# Shaping a Nanobody Interface on the Protein ThiS

## The starting design

The target is the thiamine biosynthesis protein ThiS from an unclassified Methyloversatilis, a member of a family of small sulfur-carrier proteins. The binder is a nanobody, a single antibody domain that makes contact through three loops: CDR1, CDR2 and CDR3. Residues are numbered sequentially along each chain.

Target, ThiS: MTDPRPSLVTVNGQIERLDAVMSVGSLLDGKALRTRRIAVERNGEIVPRSAFDCTWLNHGDRVEIVVAVGGG

Starting nanobody: QVQLVESGGGLVQAEGSLRLSCLVSGDTSDAIEIGWYRQAPGKQREFVARIILEIRIRYADSVRGRFTISKDNSKKTLYLQMGSLQPEDTAVYYCRLISDDDYWGQGTQVTVSS

Backbone model:
Amino acid sequence: MTDPRPSLVTVNGQIERLDAVMSVGSLLDGKALRTRRIAVERNGEIVPRSAFDCTWLNHGDRVEIVVAVGGG
Amino acid sequence: QVQLVESGGGLVQAEGSLRLSCLVSGDTSDAIEIGWYRQAPGKQREFVARIILEIRIRYADSVRGRFTISKDNSKKTLYLQMGSLQPEDTAVYYCRLISDDDYWGQGTQVTVSS
């Protein structure tokens, strides 16, 4: 039986429900952002791309995603 | 590889000012963050200020309003202008660049006397 209590995180100031145990990488996949030039902060700390798949999201985490502004 | 060399540290009286410099060499085209961290004696290294993807500036709450981060791309130099310095700001200050790899400078000592 899964835990019925939802895990909630804040992404760019908006509350989002996590339906399963989720890495930063999985969050980005759901937003189609993984392959873009981005910076991710979790709780005020940069999560480098090499750590996307080993950084796990917890209830109450604050995530900020910055997307690079291209020269186009 | 990327190299970071800090300078500009020293001894300063409380309420004084210092400007730190970090000279960046090597290929930085992949950088997502460049910033400043500090470590006081007996404490863990802590975030001070960062520039993210050239478009977002962040400060730790303890320095907001007193410190200003900037960079000059033509000189490949990151700056930290520190004003209204207090003894609590005494620390070794480190430049950090994050890309695919995590680069740190050797640090520069800042000592603020009361």
């Amino acid at each position: 039986m899964t835990d019925p209590r939802p895990s909630l995180v804040t992404v760019n100031g908006q509350i989002e429900r996590l339906d399963a145990v989720m890495s930063v990488g999985s969050l980005l996949d759901g937003k189609a952002l993984r392959t873009r030039r981005i910076a991710v902060e979790r709780n005020g700390e940069i999560v480098p791309r090499s750590a996307f798949d080993c950084t796990w999201l917890n209830h109450g985490d604050r995530v900020e995603i910055v997307v690079a502004v291209g020269g186009g | 590889q990327v190299q970071l060399v800090e300078s500009g540290g020293g001894l300063v009286q409380a309420e004084g000012s210092l400007r730190l410099s970090c000279l960046v060499s090597g290929d930085t085209s992949d950088a997502i963050e460049i910033g400043w961290y500090r470590q006081a004696p007996g404490k863990q290294r802590e975030f001070v200020a960062r520039i993210i993807l050239e478009i977002r500036i962040r400060y730790a709450d303890s320095v907001r309003g007193r410190f200003t981060i900037s960079k000059d791309n033509s000189k490949k130099t990151l700056y930290l202008q520190m004003g209204s310095l207090q003894p609590e700001d005494t620390a070794v200050y480190y430049c950090r660049l994050i890309s695919d790899d995590d680069y740190w400078g050797q640090g520069t000592q800042v000592t603020v006397s009361s």

Structures and outcomes alike are computed, not measured: every effect reported here rests on how a structure prediction model judges the interface. Whether any of these designs binds in reality is unknown.

In the starting model, the binder's CDR2 does much of the work. Its Leu53 lies across target residues Arg37, Ile38, Ala39, Val66, Val67 and Ala68, with Ile52 and Ile55 also against Val66. Arg50 and Arg58 both form salt bridges with the target's Glu41. In CDR1, Ser29 and Ala31 hydrogen-bond to Arg37 through their backbones, and Glu33 rests on Ile46. CDR3 contributes Ile98, also on Ile46.

Each mutant below is compared with the working design, the best found up to that point.

## Ala31→Asp with Arg50→Leu

The first mutant changes CDR1 and CDR2. Ala31 makes a backbone hydrogen bond to the target's Arg37. Arg50 pairs with Glu41, hydrogen-bonds to the backbone of Gly44 and packs against Ile46.

The predicted affinity class is compromised, by a plain margin, and the starting design remains the working design. Neither new side chain is placed with confidence. A likely factor is that leucine, being uncharged, cannot replace arginine's salt bridge to Glu41, though the aspartate may contribute too.

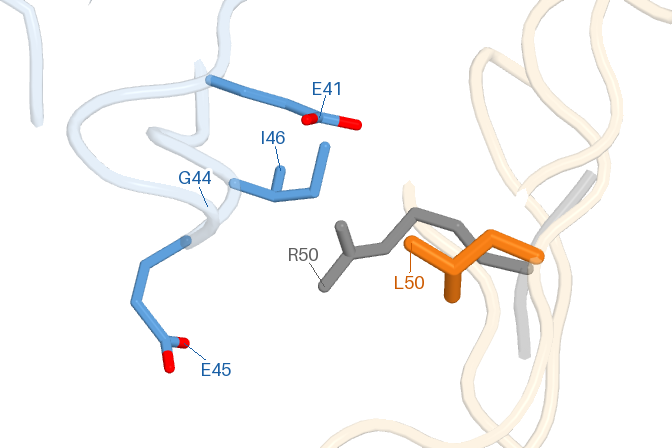
Close-up of Arg50→Leu near target residues Glu41, Gly44, Glu45 and Ile46, with the old side chain gray, the new one orange and the target blue. Each close-up shows one of several predicted models, with close polar atoms joined by dashes; the text goes by what most predictions agree on, which may be fewer bonds.

## Glu33→Ile with Asp100→Gln

Glu33, in CDR1, sets a charged side chain against the target's Ile46. Asp100, in CDR3, has no steady contact with the target.

Set against the working design, this mutant is predicted to be the superior binder, and both substitutions are carried forward. Ile33 now packs on Ala39 as well as Ile46, while Gln100 still touches nothing steadily. Nearby, Ile32 gains Arg37, Ser29 loses its backbone bond to Arg37, and Leu53 loses Ala39. The probable benefit is a nonpolar side chain meeting nonpolar neighbors, but the pair was tested together.

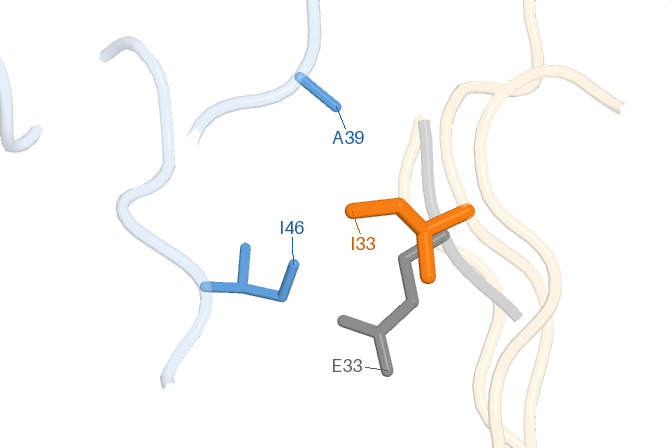
Close-up of Glu33→Ile beside target residues Ala39 and Ile46.

## Ser29→Tyr, Arg50→Leu and Arg58→Met

Ser29 only grazes the target's Arg37 and Gly72. Arg50 holds Glu41, the backbone of Gly44 and Ile46, while Arg58 forms salt bridges with Glu41 and Glu64.

In silico, the triple mutant should lower affinity for the target, and by a large amount; the working design stands. None of the three new residues has a trustworthy position. The loss of two positive charges opposite acidic residues is a reasonable explanation, with the part played by Tyr29 unknown.

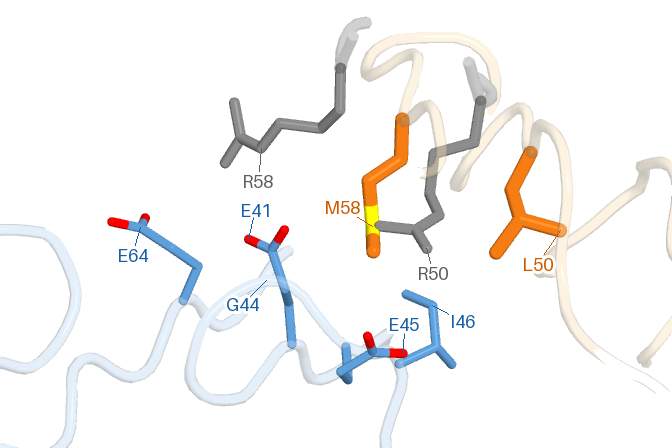
Close-up of Arg58→Met and Arg50→Leu near target residues Glu41, Gly44, Glu45, Ile46 and Glu64.

## Ile32→Val, Ile33→Met and Ser99→Gly

In CDR1, Ile32 packs on the target's Arg37 and Ala39, and Ile33 on Ala39 and Ile46. Ser99, in CDR3, has no steady contact.

Introduced together, these substitutions are predicted to be an improvement for binding, and all three join the working design. Val32 covers Ile38 and Ala39; Met33 keeps only Ile46. Gly99 forms a backbone-to-backbone hydrogen bond with Arg49. Elsewhere, Ile52 trades Glu41 for Ile46, Leu53 regains Ala39, and Ile98 reaches Pro48. The new CDR3 contacts may account for the gain, but no single substitution can claim it.

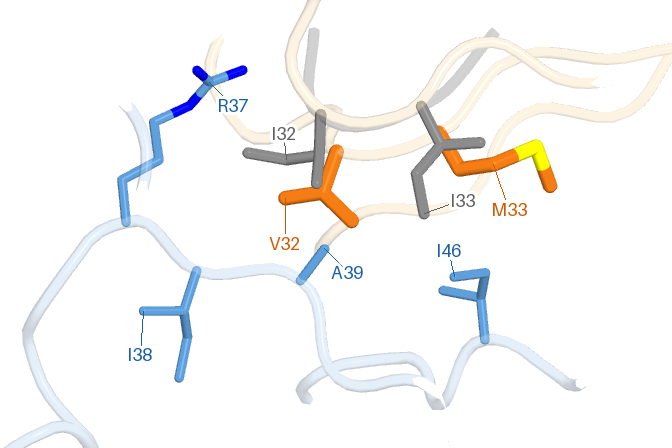
Close-up of Ile32→Val and Ile33→Met near target residues Arg37, Ile38, Ala39 and Ile46.

## Ser29→His with Gly99→Ser

Ser29 lies at the margin, just reaching Arg37. Gly99 holds its backbone bond to the target's Arg49, and the adjacent Gln100 also bonds there and to Ser50.

The predicted affinity class is heavily compromised, and neither substitution is kept. His29 remains marginal. Ser99 has no steady contact, and Gln100 loses its packing on Arg49 and its backbone-to-backbone bonds with Arg49 and Ser50. Arg56 gains Val66, evidently too little to compensate. The larger side chain at 99 may disturb the loop, although His29 changed at the same time.

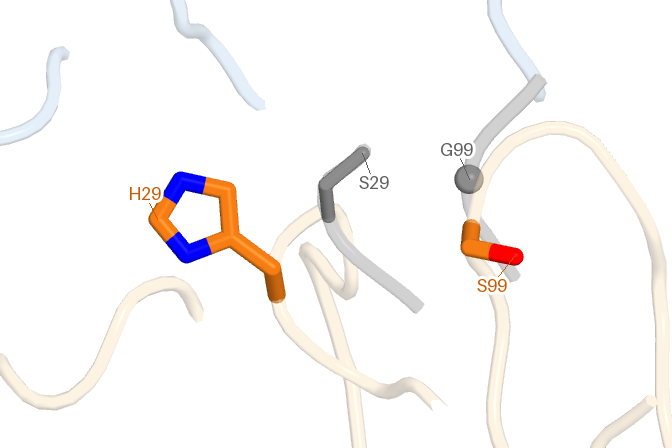
Close-up of Gly99→Ser and Ser29→His, with no target residue close enough to be drawn.

## Leu53→Ile with Gly99→Glu

Leu53 spans the target's Arg37, Ile38, Ala39, Val66, Val67 and Ala68. Gly99 again starts from its backbone bond to Arg49.

Compared with the working design, the double mutant is predicted to be far inferior and is set aside. Ile53 keeps every neighbor except Arg37, and Ile52 gains Glu41. Glu99 touches nothing steadily, and Gln100 loses its hydrogen bonds to Arg49 and Ser50. Since the packing at 53 is mostly preserved, the losses in CDR3 are the likelier cause, perhaps because glutamate is so much larger than glycine.

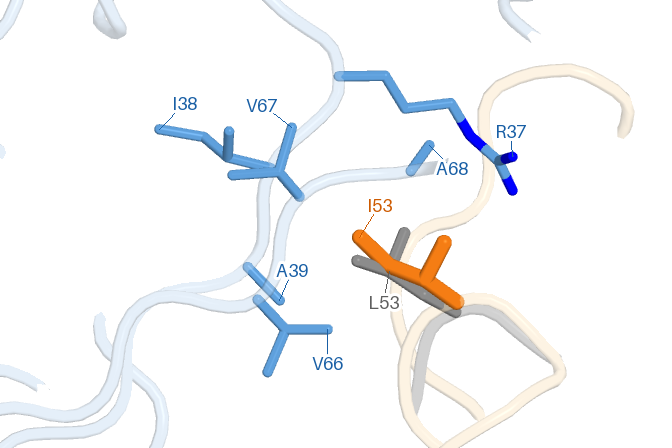
Close-up of Leu53→Ile near target residues Arg37, Ile38, Ala39, Val66, Val67 and Ala68.

## Ala31→Val, Arg58→Lys and Gly99→Ala

Ala31 bonds through its backbone to the target's Arg37, Arg58 pairs with Glu41, and Gly99 bonds with the backbone of Arg49.

In silico, this mutant should lower affinity greatly, so the working design is unchanged. Val31 retains its backbone bond and Lys58 its salt bridge. Ala99, however, merely skims Arg49, and Gln100 loses its backbone bond there. Even alanine's small side chain may be too much at 99, though the other two substitutions cannot be excluded.

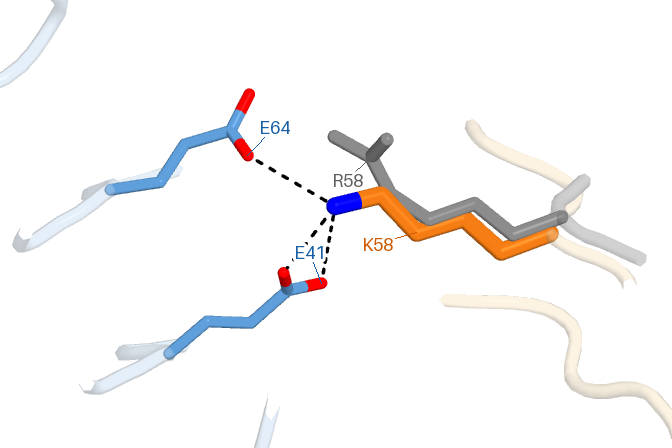
Close-up of Arg58→Lys near target residues Glu41 and Glu64.

## Ser29→Thr, Leu53→Asp and Arg56→Tyr

Ser29 sits at the edge, near Arg37. Leu53 covers its broad stretch from Arg37 to Ala39 and from Val66 to Ala68, and Arg56 only brushes Val66.

This combination is predicted to be a severe setback for binding and is not adopted. The model gives no reliable placement for any of the new residues. An acidic aspartate is poorly suited to the largely nonpolar surface that Leu53 covers, which probably matters here, but three changes came at once.

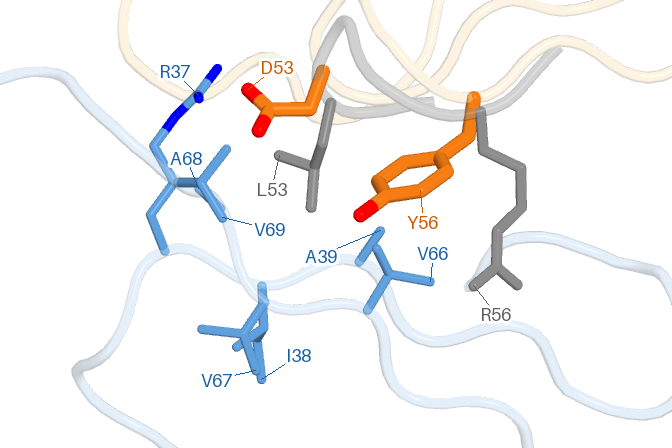
Close-up of Leu53→Asp and Arg56→Tyr, laid onto the earlier design's pose, near target residues Arg37, Ile38, Ala39, Val66, Val67, Ala68 and Val69.

## Arg50→Lys with Arg56→Leu

Arg50 pairs with Glu41, hydrogen-bonds to the backbone of Gly44 and packs on Ile46. Arg56 makes only slight contact with the target's Val66.

The predicted affinity class is improved, and both substitutions enter the working design. Lys50 keeps the salt bridge and the bond to Gly44 but gives up Ile46. Leu56 packs properly on Val66, and Ser29 recovers its backbone bond to Arg37. A plausible reason is that nonpolar leucine suits valine better than charged arginine does; the separate effect of Lys50 is unknown.

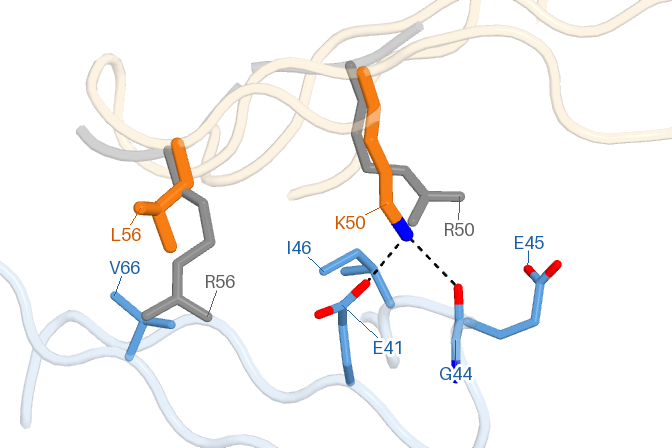
Close-up of Arg50→Lys and Arg56→Leu near target residues Glu41, Gly44, Glu45, Ile46 and Val66.

## Met33→Ile, Ile55→Phe and Ile98→Val

Met33 packs on the target's Ile46. Ile55 currently has no steady contact, and Ile98 rests on Ile46 and Pro48.

Measured against the working design, the triple mutant is predicted to be superior, and all three substitutions are carried forward. Ile33 again touches both Ala39 and Ile46, Phe55 packs on Val66 and Val69, and Val98 keeps its predecessor's contacts. Val32 gains Ile38, Arg96 gains Ile46, and Ile52 exchanges Ile46 for Val66. Against this, Ser29 and Lys50 lose their hydrogen bonds to Arg37 and Gly44. The added nonpolar contact, notably from the large Phe55, may outweigh those losses.

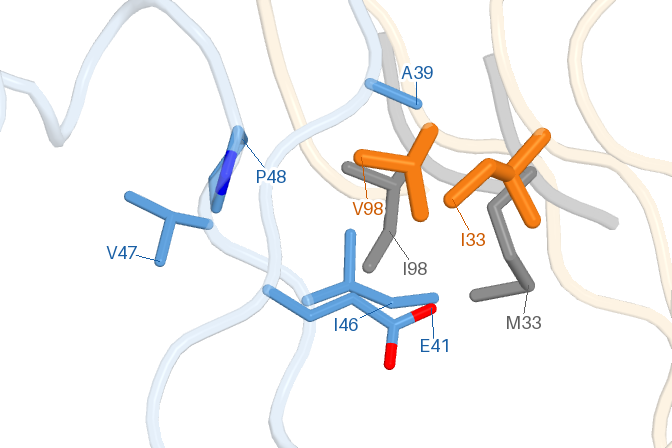
Close-up of Ile98→Val and Met33→Ile near target residues Ala39, Glu41, Ile46, Val47 and Pro48.

## Val32→Phe, Ile33→Glu and Lys50→Arg

Val32 packs on the target's Ile38 and Ala39, Ile33 on Ala39 and Ile46, and Lys50 pairs with Glu41.

In silico, these substitutions should lower affinity by a large amount, and none is kept. No new side chain is confidently positioned. Glu33 returns a charge to a nonpolar spot, a likely source of trouble, but the bulkier Phe32 could also be responsible.

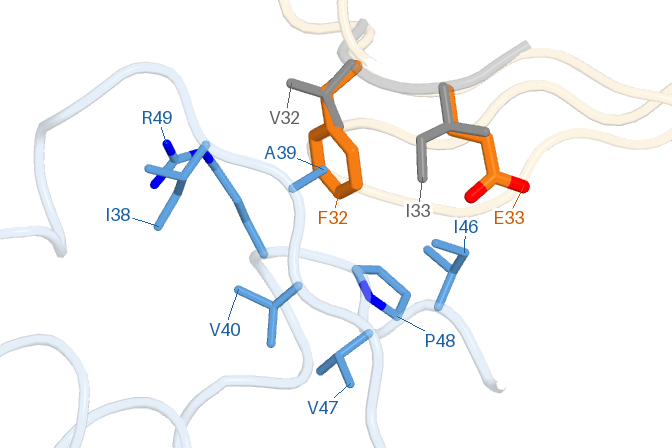
Close-up of Val32→Phe and Ile33→Glu near target residues Ile38, Ala39, Val40, Ile46, Val47, Pro48 and Arg49.

## Ile33→Leu with Phe55→Leu

Ile33 touches the target's Ala39 and Ile46, and Phe55 covers Val66 and Val69.

The pair is predicted to be a setback for binding, plain rather than drastic, and the working design stays as it was. Leu33 keeps Ile46 but loses Ala39, Leu55 has no steady contact, and Arg96 drops away from Ile46. Leucine's smaller size may leave it short of the surface that phenylalanine covered.

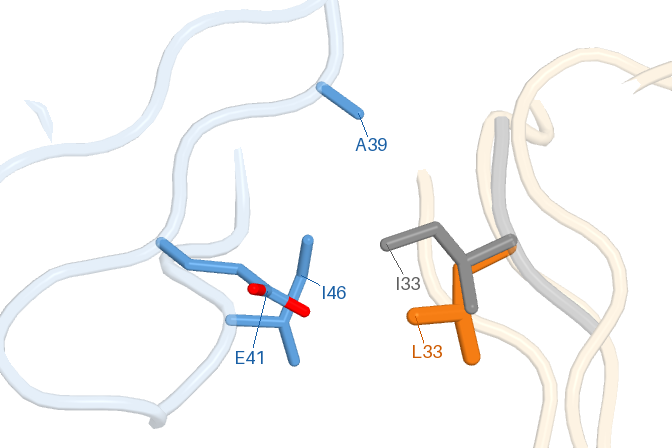
Close-up of Ile33→Leu near target residues Ala39, Glu41 and Ile46.

## Ala31→Pro, Val32→Ala and Glu54→Met

Ala31 makes its backbone bond to Arg37, Val32 packs on Ile38 and Ala39, and Glu54 lightly touches Arg37.

The predicted affinity class is compromised, again plainly, and nothing is carried forward. Pro31 and Met54 have no steady contact, and Ala32 keeps only Ala39. Leu53 also loses Arg37, as Gln100 does Arg49. Alanine's smaller side chain offers less to pack with, one probable contributor among three changes.

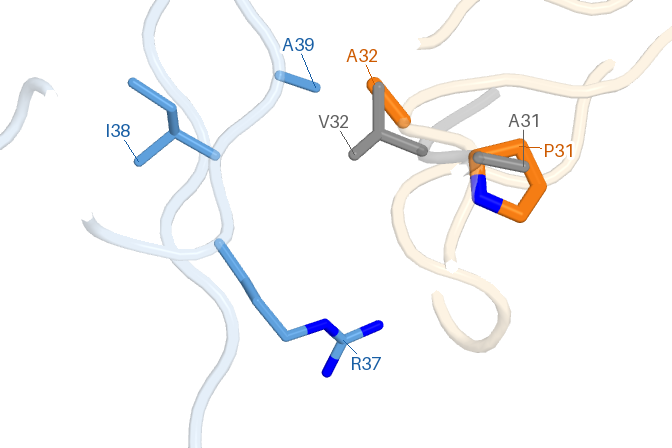
Close-up of Val32→Ala and Ala31→Pro near target residues Arg37, Ile38 and Ala39.

## Lys50→Arg, Val98→Ile and Gln100→Asp

Lys50 pairs with Glu41, and Val98 packs on Ile46 and Pro48. Gln100 packs on Arg49 and has backbone bonds to Arg49 and Ser50.

Next to the working design, this mutant is predicted to be far inferior, and it is dropped. Yet Arg50 keeps the salt bridge and adds Ile46, Ile98 matches valine's contacts, and Asp100 gains a salt bridge with Arg49 while still bonding to Ser50. The losses are backbone bonds from 99 and 100 to Arg49, Val32's contact with Ile38 and Arg96's with Ile46. These contacts do not fully explain so large a drop.

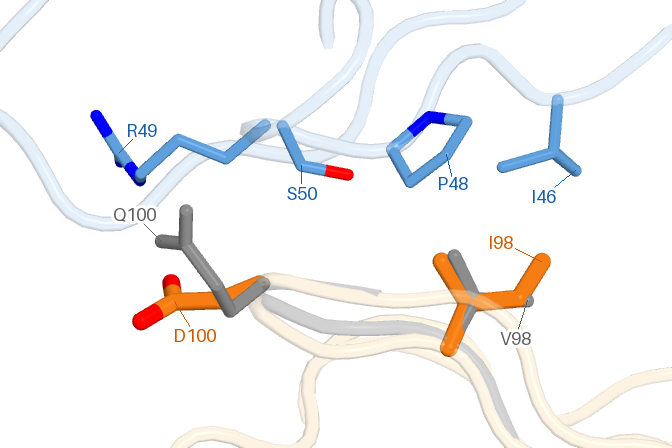
Close-up of Gln100→Asp and Val98→Ile near target residues Ile46, Pro48, Arg49 and Ser50.

## Val98→Trp with Gln100→Lys

Both substitutions fall in CDR3, where Val98 packs on Ile46 and Pro48 and Gln100 engages Arg49 and Ser50.

In silico, the double mutant should lower affinity sharply, leaving the working design in place. Neither new residue has a dependable pose. Lysine and the target's Arg49 are both positively charged and would repel each other, a possible reason, though tryptophan's bulk may matter as well.

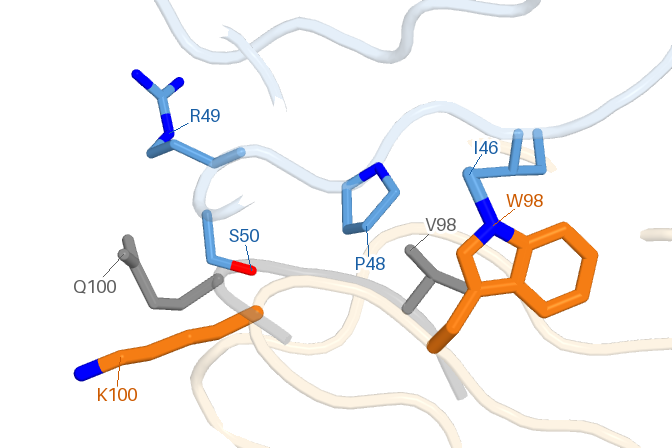
Close-up of Val98→Trp and Gln100→Lys near target residues Ile46, Pro48, Arg49 and Ser50.

## Val32→Ile, Ile33→Leu and Lys50→Tyr

Val32 packs on Ile38 and Ala39, Ile33 on Ala39 and Ile46, and Lys50 pairs with Glu41.

Together these are predicted to be a major setback for binding, and the working design is retained. Ile32 keeps only Ala39, and Leu33 only Ile46. Tyr50 hydrogen-bonds to Glu41, and Arg58 now forms a salt bridge there. Arg96 loses Ile46, and Gln100 loses its backbone bond with Arg49. Uncharged tyrosine is probably a weaker partner for Glu41 than lysine, but the CDR1 changes are not separated from it.

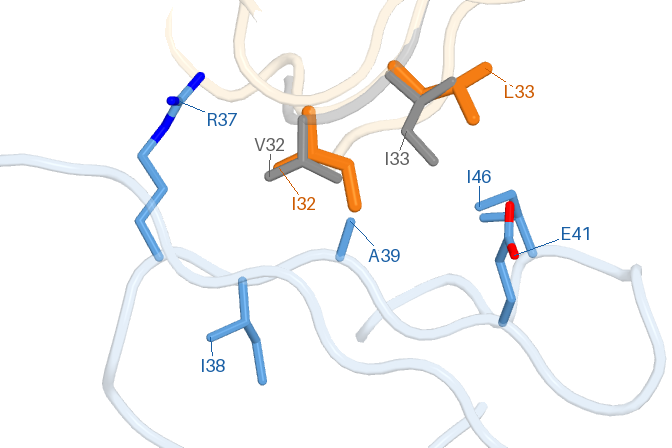
Close-up of Val32→Ile, Ile33→Leu and Lys50→Tyr's surroundings near target residues Arg37, Ile38, Ala39, Glu41 and Ile46.

## Val32→Leu, Ile33→Tyr and Leu53→Asp

Val32 and Ile33 hold their places on Ile38, Ala39 and Ile46. Leu53 packs on Arg37, Ala39, Val66, Val67 and Ala68.

The predicted affinity class is severely compromised, and no substitution is kept. All three new side chains lack a confident position. As with the earlier Leu53→Asp mutant, an acid facing a mostly nonpolar surface is a likely cause, again without proof that it acts alone.

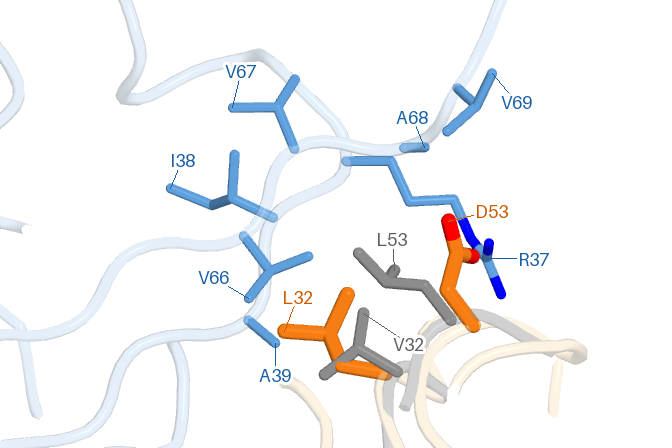
Close-up of Leu53→Asp and Val32→Leu, laid onto the earlier design's pose, near target residues Arg37, Ile38, Ala39, Val66, Val67, Ala68 and Val69.

## The final design

The best design overall is the working design established by Met33→Ile, Ile55→Phe and Ile98→Val. Relative to the start it carries Val32, Ile33, Lys50, Phe55, Leu56, Val98, Gly99 and Gln100, and it is predicted to bind far better. Its modelled interface is confident, and includes a hydrogen bond from Asp101 to the target's Ser50.

Final nanobody: QVQLVESGGGLVQAEGSLRLSCLVSGDTSDAVIIGWYRQAPGKQREFVAKIILEFLIRYADSVRGRFTISKDNSKKTLYLQMGSLQPEDTAVYYCRLVGQDDYWGQGTQVTVSS

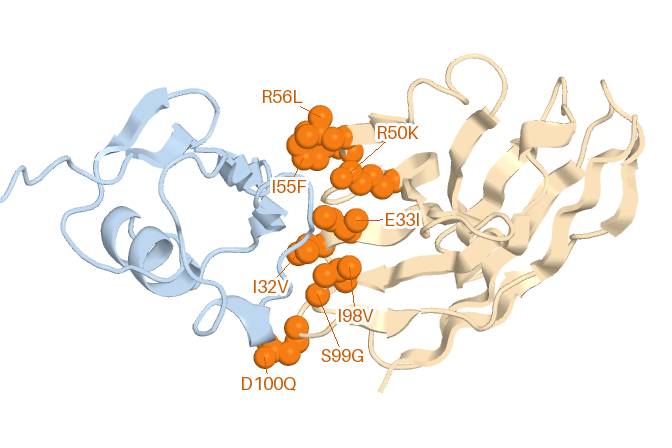
The whole final complex, with the target pale blue, the binder pale orange and the side chains that differ from the start shown as orange spheres.

## What this target wants from a binder

The predictions favor a nonpolar center. Leucine at 53 spans the target's Ala39 and Val66 to Ala68, and both mutants with aspartate there fare far worse. Phe55 and Leu56 extend this packing over Val66 and Val69. At 33, isoleucine looks best: methionine also appears in an improved design, while glutamate, leucine and tyrosine appear only in weaker ones. Valine at 32 is favored over the alternatives tried, though never in isolation.

Position 50 calls for a positive charge facing Glu41. Both arginine and lysine serve in working designs, whereas leucine and tyrosine accompany losses. Arg58 is best left alone, although its own effect is never isolated.

In CDR3, glycine at 99 is the most consistent preference: serine, glutamate and alanine each coincide with a large predicted loss and a weakened backbone link to Arg49. Gln100 is favored over aspartate or lysine, with less certainty, and 98 suits a modest nonpolar residue such as valine or isoleucine. In CDR1, no replacement for Ser29 or Ala31 appears in an improved design.

What to avoid, then, is acid against the nonpolar patch, loss of positive charge opposite Glu41, and any side chain at 99.